The target is an XS domain-containing protein from Pentapetalae.

Target sequence: MWPPMVVIMNTQLEQDENEKWLGMGNQELLDNFKDYEKDVKARHSYGPKGHRGMSVLIFESSVVGYMEAERLNKHFENEGTDRDAWDQSLRRILYYPGGQRQLYGYMATKRDLDFFNQHCQGKSKLKFELVSYHERVVNELKQMNENNQQLIWYKNKIAKEQMHSKALEESFTLVSQRLRKE

Starting nanobody, numbered sequentially along the chain: QVQLVESGGGSVQAGGSLRLSCAASGRTDIIYAMAWFRQAPGKERENVAVIFWSDGKAYYAESVKGRFTISRDNAKNTVYLQMNSLKPEDTAVYYCAATRVDSDDYFDENIYNYWGQGTQVTVSS

In silico complex, binder last:
């Protein structure tokens, strides 16, 4: 799915004096994810009663963006705050003692984005395409191969580190940072 | 709690100008953005213009771009909509709105927490 997106749940705050739900804004949400892609965008699902408690982080539509989204998805899996934890509604921890909010997150699917778009009008709808990761990665590498000596280095690094996703992520992040600065 | 009061509506002939004002009172420190919406008879309410409180950046609907200008007076907590080259199609009730939420969905009325009572603008041909 492109652009790569991660769903963030439990982003609804309190009701205002008109019983309309408030939620986390862009800056408040993005401040939780400063260690990821610097230009990550945030969108929030709104309906007639206000914020719906569902937000989406939108990563760059590239191999870099996909790897960053996958790294965040793995973080939620490792913390036990993923899709399965959220779907078990009777066991959710929304706030810890002291009022710290617990965010839940997972890689977005078509169903998630259809739900996000349920009350959206026109330009508010999230746009996305269903393309396999393999097709997108292969096409991006073909495009890069013609113009950049770093592609040779990058291809060798991926092949060497495929069995160790953490090392692969670190190598890919380094190359991606250099390509963005170009 | 924020209260919004519009003024400056009225009747004008096509090609004329009007200036709407929206005075904000109460907890104005929580305002992130203010906007003008309008609703013509039999139509859905639509965004006209938005101004962000921190940096003063403004955004406009395509139908009013180049004719309308949104501005603010920080000392008075007041937002203005200068409407020039008015057309009969601009006839509507104009509403002032404010949001306390940092969102890129600034054209969506669902993010706005506070609304004025509306002021009528009538443009005759």
């Amino acid at each position: 799915m492109w652009p790569p997106m991660v769903v963030i749940m439990n982003t609804q705050l309190e009701q205002d004096e008109n019983e309309k739900w408030l939620g986390m804004g862009n800056q408040e949400l993005l401040d939780n994810f400063k260690d990821y892609e610097k230009d990550v965008k945030a969108r929030h699902s709104y309906g007639p009663k206000g914020h719906r408690g569902m937000s989406v982080l939108i990563f760059e539509s590239s191999v870099v963006g996909y790897m960053e989204a996958e790294r965040l998805n793995k973080h939620f899996e490792n913390e036990g705050t993923d899709r399965d934890a959220w779907d078990q509604s009777l066991r959710r921890i929304l706030y810890y003692p002291g009022g710290q909010r617990q965010l839940y997150g997972y890689m977005a699917t078509k169903r998630d984005l259809d739900f996000f778009n349920q009350h959206c009008q026109g330009k508010s709808k999230l746009k996305f395409e269903l393309v396999s990761y393999h097709e997108r990665v292969v096409n991006e590498l073909k495009q890069m191969n013609e113009n950049n000596q770093q592609l040779i280095w990058y291809k060798n690094k991926i092949a060497k580190e495929q069995m160790h996703s953490k090392a692969l992520e670190e190598s890919f992040t380094l190359v991606s940072q250099r390509l963005r600065k170009e | 709690q924020v209260q919004l009061v519009e003024s400056g509506g009225g009747s004008v002939q096509a090609g004329g100008s009007l200036r709407l004002s929206c005075a904000a009172s109460g907890r104005t420190d929580i305002i992130y953005a203010m906007a003008w919406f309008r609703q013509a008879p039999g139509k859905e309410r639509e965004n006209v213009a938005v101004i962000f409180w921190s940096d003063g950046k403004a955004y406009y609907a395509e139908s009013v771009k180049g004719r309308f200008t949104i501005s603010r007076d920080n000392a008075k907590n007041t937002v203005y909509l200068q409407m020039n080259s008015l057309k009969p199609e601009d006839t509507a009730v104009y509403y002032c709105a404010a949001t306390r939420v940092d969102s890129d969905d600034y054209f969506d009325e669902n993010i706005y927490n506070y609304w004025g009572q509306g002021t009528q603008v009538t443009v005759s041909s």

All structures and outcomes here come from computation, not from measurements of binding.

## Trial 1

What happens when the binder's CDR3 loop takes Asp102 to Asn, Asp108 to Gly and Tyr114 to Phe?

Prediction: Binding is predicted to be weaker. The edits remove two negative charges and a hydroxyl, but neither version docks reliably, so contacts offer no explanation. The starting sequence remains the working design.

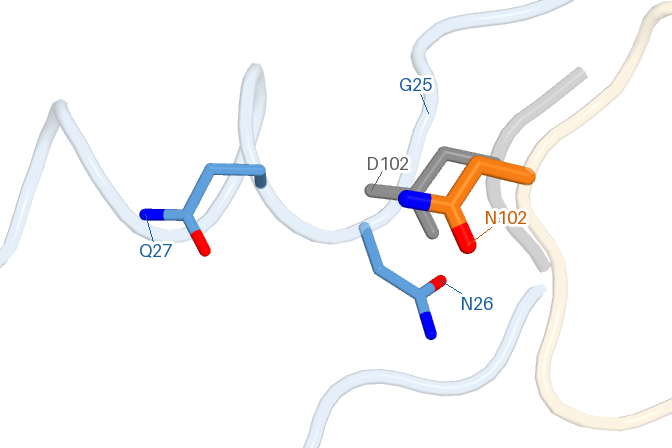
Asp102 to Asn beside target Gly25, Asn26 and Gln27, with the old side chain gray, the new one orange and the target blue. Throughout, dashed lines are the polar contacts of just the one model drawn; the text counts only contacts that most of the models share.

## Trial 2

How do Asp104 to Leu and Tyr114 to Glu, both in CDR3, fare?

Prediction: The pair is predicted to impair binding and is dropped. One site loses a charge and the other gains one, with still no dependable binding mode to interpret.

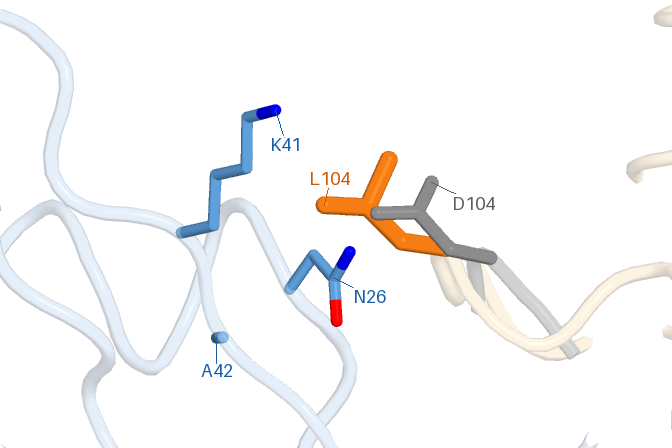
Asp104 to Leu, with target Asn26, Lys41 and Ala42.

## Trial 3

What follows from Asp102 to Gln and Phe107 to Tyr in CDR3?

Prediction: These edits are predicted to be deleterious and are discarded. The nanobody's placement stays uncertain, leaving the cause open.

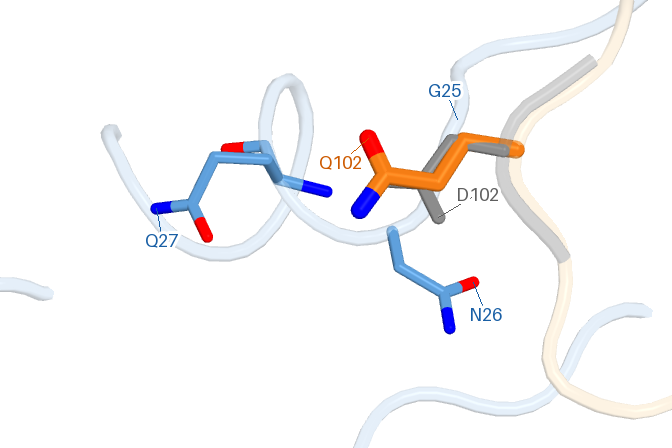
Asp102 to Gln, with target Gly25, Asn26 and Gln27.

## Trial 4

What about Val101 to Asn and Asp105 to Tyr in the same loop?

Prediction: The combination is predicted to be neutral. No reliable placement emerges, and the working design stands.

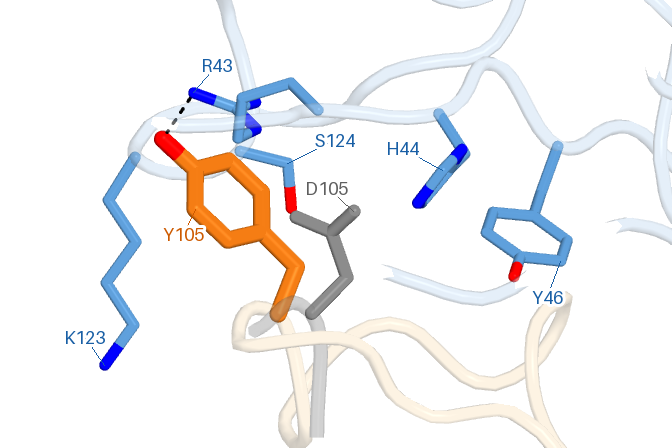
Asp105 to Tyr, with target Arg43, His44 and Tyr46.

## Trial 5

What does Asp105 to Gln do alone?

Prediction: It is predicted to improve binding and enters the working design. The nanobody now docks convincingly, with Gln105 lying against target Arg43, His44 and Tyr46 and hydrogen bonding to the backbone of His44, in a strand. Glutamine reaches farther than aspartate and can donate hydrogen bonds as well as accept them, which may suit this exposed backbone.

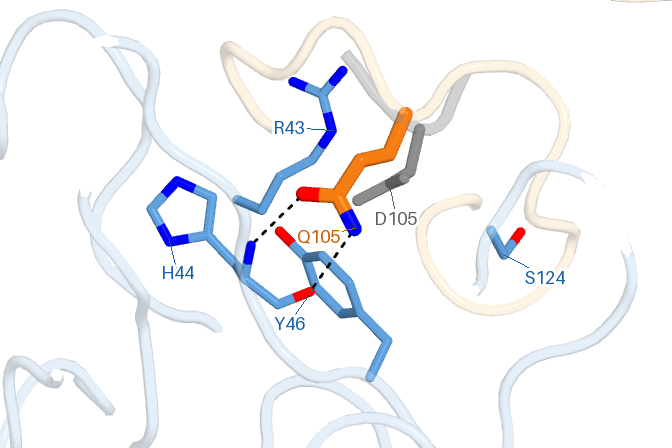
Asp105 to Gln, with target Arg43, His44, Tyr46 and Ser124.

## Trial 6

How does CDR3 respond to Asp102 to Gly and Tyr114 to Val?

Prediction: Predicted binding is weaker, so neither is kept. Asp102 rests on target Gly25 and Asn26 and hydrogen bonds to the backbone of Gln27, in a helix. Glycine retains only a backbone-to-backbone bond with Asn26. Val114 gives up the tyrosine's packing and hydrogen bond with target Glu17. Either loss could outweigh a new bond from binder Asn113 to target Asn18.

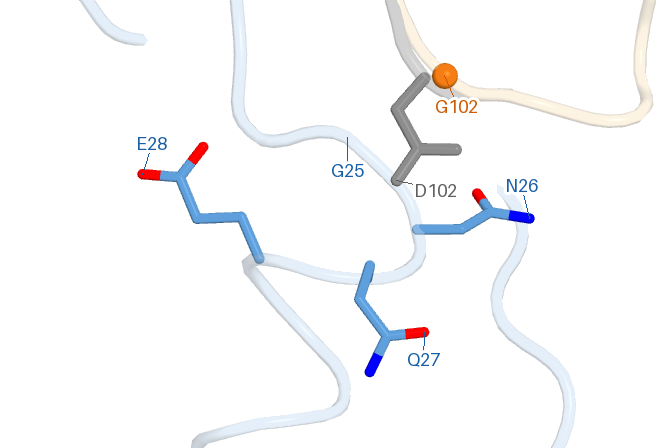
Asp102 to Gly, with target Gly25, Asn26 and Gln27.

## Trial 7

What comes of Val101 to Thr and Asn110 to Tyr in CDR3?

Prediction: Together they are predicted to be beneficial, and both carry forward. Asn110 contacts Tyr46 and Gly47 in a target loop. Tyr110 extends this to Pro48, a good partner for an aromatic ring, and its backbone bonds to target Lys20. Binder residue 101 only grazes Tyr46 either way, so the ring is the likelier contributor, though it is not tested alone.

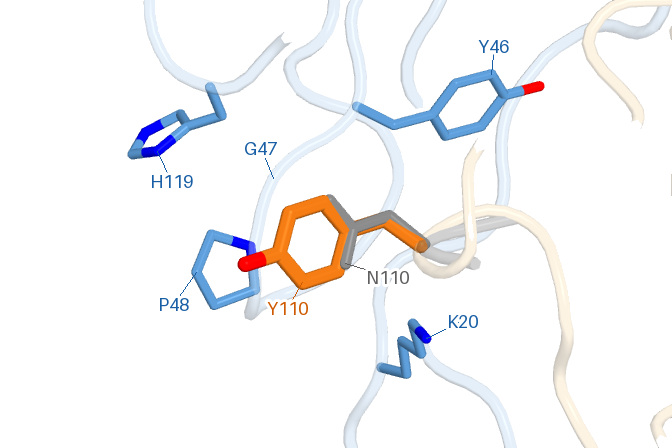
Asn110 to Tyr, with target Lys20, Tyr46, Gly47 and Pro48.

## Trial 8

What is the effect of Tyr110 to Phe?

Prediction: Predicted binding is about the same, and tyrosine stays. Phenylalanine covers the same three target loop residues, though the backbone bond to Lys20 disappears. Both that bond and the hydroxyl appear dispensable.

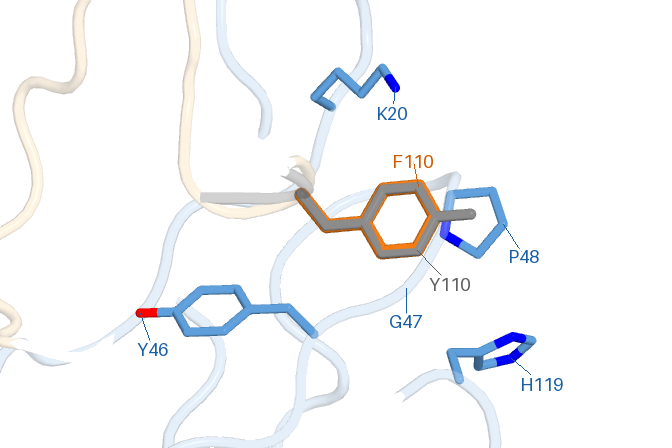
Tyr110 to Phe, with target Lys20, Tyr46, Gly47 and Pro48.

## Trial 9

Where do Ser103 to Thr and Phe107 to Gly leave CDR3?

Prediction: Predicted binding is stronger, and both join the working design. The contacts do not explain why. Phe107 lies against target Lys123 and Ser124, whereas glycine merely brushes Gln121, and binder residue 103 stays marginal. Binder Gln105 also loses its packing on target Tyr46, and Tyr114 its bond to Glu17. Glycine might let the loop bend more comfortably.

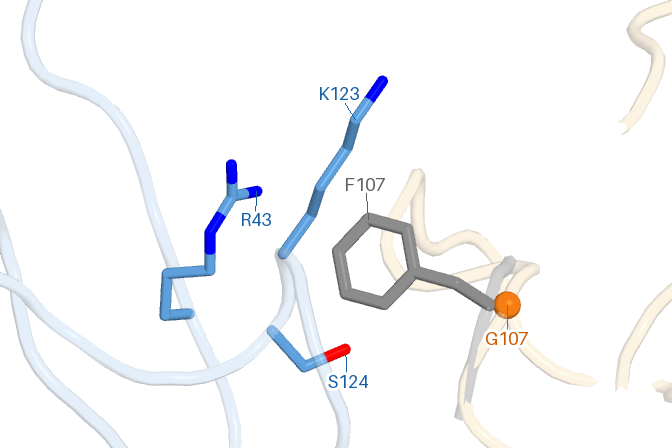
Phe107 to Gly, with target Arg43, Lys123 and Ser124.

## Trial 10

How do Gly107 to Trp and Ile111 to Ala in CDR3 compare?

Prediction: They are predicted to be neutral and are not adopted. Tryptophan restores packing on target Lys123 and Ser124. Ala111 meets target Tyr46 as isoleucine does, and binder Asp108 joins it there. Bulk at 107 seems tolerated without clear reward, unless the edits offset each other.

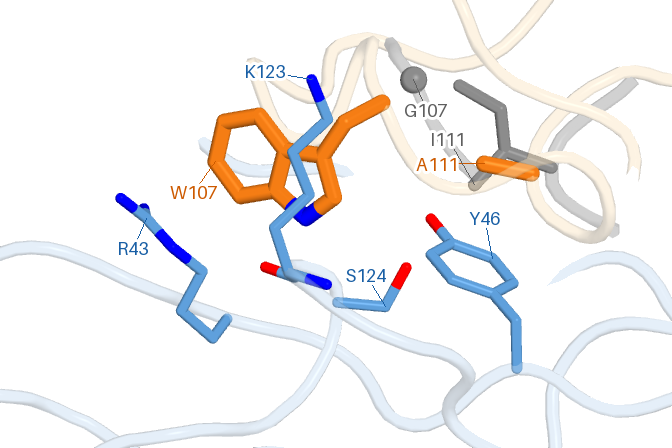
Gly107 to Trp and Ile111 to Ala, with target Tyr46, Lys123 and Ser124.

## Trial 11

What results from Ala58 to Thr in CDR2 and Thr99 to Met in CDR3?

Prediction: The pair is predicted to improve binding and is retained. Neither position holds a lasting contact with the target, before or after. Binder Glu109 gains a hydrogen bond to target Gln121, so the effect may be indirect, through loop shape.

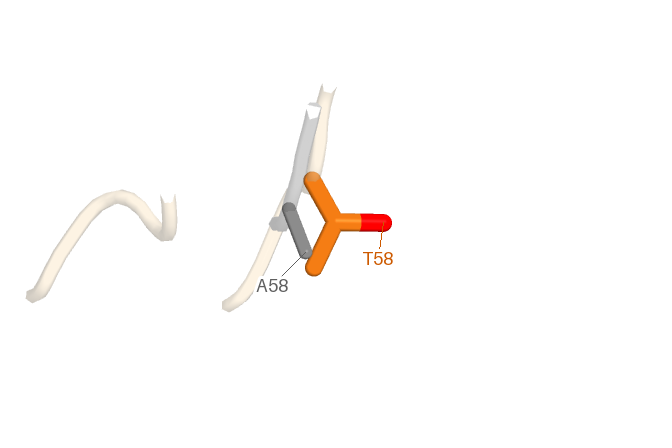
Ala58 to Thr, with no target residue near enough to draw.

## Trial 12

What happens with Phe52 to Arg in CDR2, plus Tyr106 to Phe and Ile111 to Ala in CDR3?

Prediction: The set is predicted to be beneficial and becomes part of the working design. Residue 52 has no consistent target contact, Phe106 loses the tyrosine's contact with target Lys123, and Ala111 stays on Tyr46.

Binder Asp102 gains packing on target Gly25 and a bond to the Asn26 backbone. Binder Gln105 gains packing on His44 while leaving Ser124, and Asp108 leaves Gln121. The loop may be reseating more favorably, but no single edit can be credited.

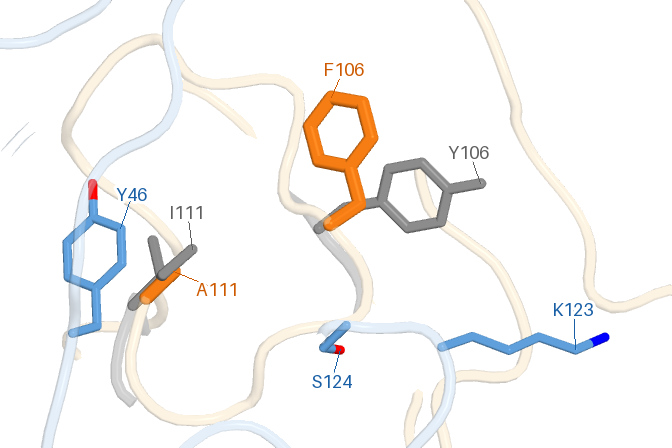
Ile111 to Ala and Tyr106 to Phe, with target Tyr46, Lys123 and Ser124.

## Trial 13

How do Asp102 to Glu and Tyr112 to Gly in CDR3 fare?

Prediction: Predicted binding is much weaker, and both are rejected. The nanobody no longer docks reliably. Glutamate keeps the charge, but its extra carbon may spoil aspartate's fit against the backbone of target Asn26 and Gln27. Tyr112 only skims target Lys20, yet replacing it with glycine could loosen the loop.

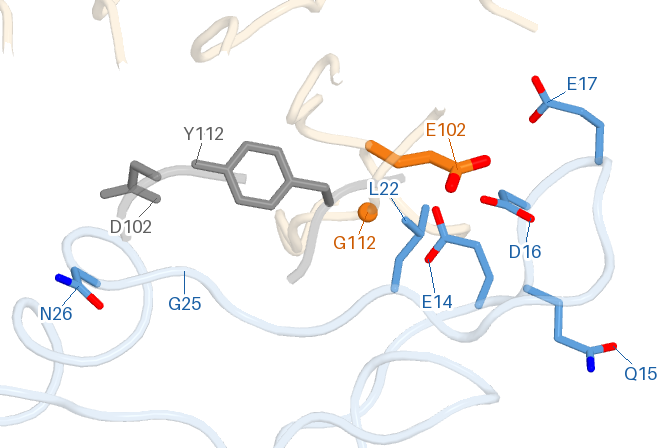
Asp102 to Glu and Tyr112 to Gly, overlaid on the working design's pose, with target Glu17, Leu22, Gly25 and Asn26.

## Trial 14

What do Arg100 to Tyr and Thr101 to Ile do in CDR3?

Prediction: They are predicted to impair binding and are set aside. Arg100 lies against target Leu22, probably through its long aliphatic stem, while tyrosine hardly reaches it. Ile101, like threonine, makes only glancing contacts. Binder Gly107 also loses a backbone bond to target Ser124. These losses may outweigh gains by binder Asp102 at Asn26 and Thr103 at Tyr46.

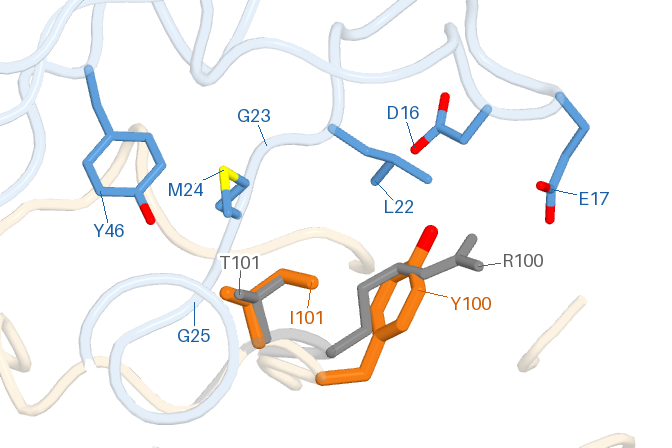
Thr101 to Ile and Arg100 to Tyr, with target Leu22, Gly23, Met24 and Gly25.

## Trial 15

What follows from Asp102 to Tyr and Ala111 to Gly in CDR3?

Prediction: The pair is predicted to be strongly deleterious and is not kept. Tyr102 preserves the backbone-to-backbone bond with target Asn26 but loses aspartate's packing and other hydrogen bonds. Gly111, lacking alanine's methyl, scarcely meets target Tyr46, and binder Gly107 loses its bond to Ser124. New contacts from binder Thr103 to His44 and Asp104 to Asn26 apparently cannot compensate.

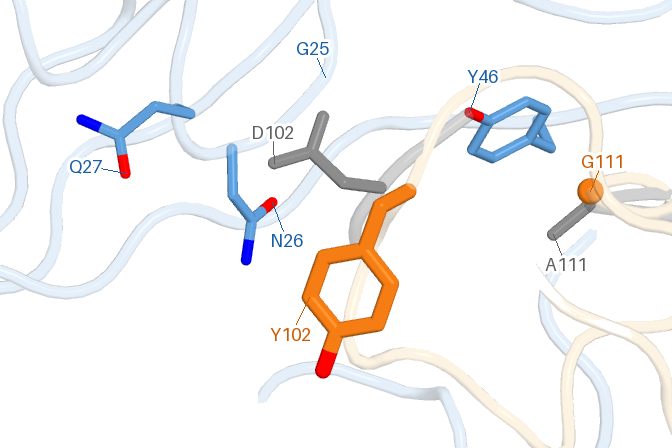
Asp102 to Tyr and Ala111 to Gly, with target Gly25, Asn26, Gln27 and Tyr46.

## The best design

The working design from trial 12 is the best overall, with a confidently modelled interface and far stronger predicted binding than the start.

Final sequence: QVQLVESGGGSVQAGGSLRLSCAASGRTDIIYAMAWFRQAPGKERENVAVIRWSDGKTYYAESVKGRFTISRDNAKNTVYLQMNSLKPEDTAVYYCAAMRTDTDQFGDEYAYNYWGQGTQVTVSS

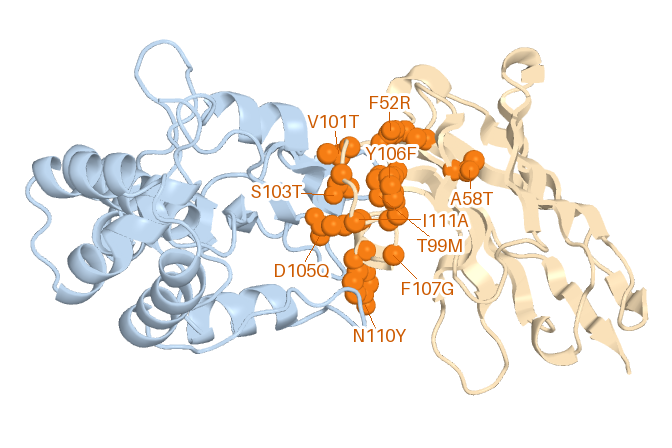
The whole final complex, with the target pale blue, the binder pale orange and side chains that differ from the start as orange spheres.

## What does this target want from a binder?

The predictions favor an interface carried by CDR3. Glutamine at binder position 105, bonding to the backbone of target His44, has the clearest support because it is tested alone. Position 110 suits an aromatic ring, tyrosine or phenylalanine, against target Tyr46, Gly47 and Pro48.

At 102 they favor aspartate, whose short carboxylate plausibly suits the backbone amides of the target helix at Asn26 and Gln27. Asn, Gln, Gly, Glu and Tyr all appear in variants with weaker predicted binding, although always alongside other edits.

In the final model, binder Arg100 rests on target Leu22, Asp104 forms a salt bridge with Arg43, and Asp108 and Ala111 meet Tyr46. The backbones of binder Gly107 and framework Gln1 bond to target Ser124 and Glu17, respectively.

The predictions favor keeping at least a methyl at 111 and show no need for bulk at 107. Above all, they argue against replacing Asp102 while cutting Ala111 or Tyr112 down to glycine.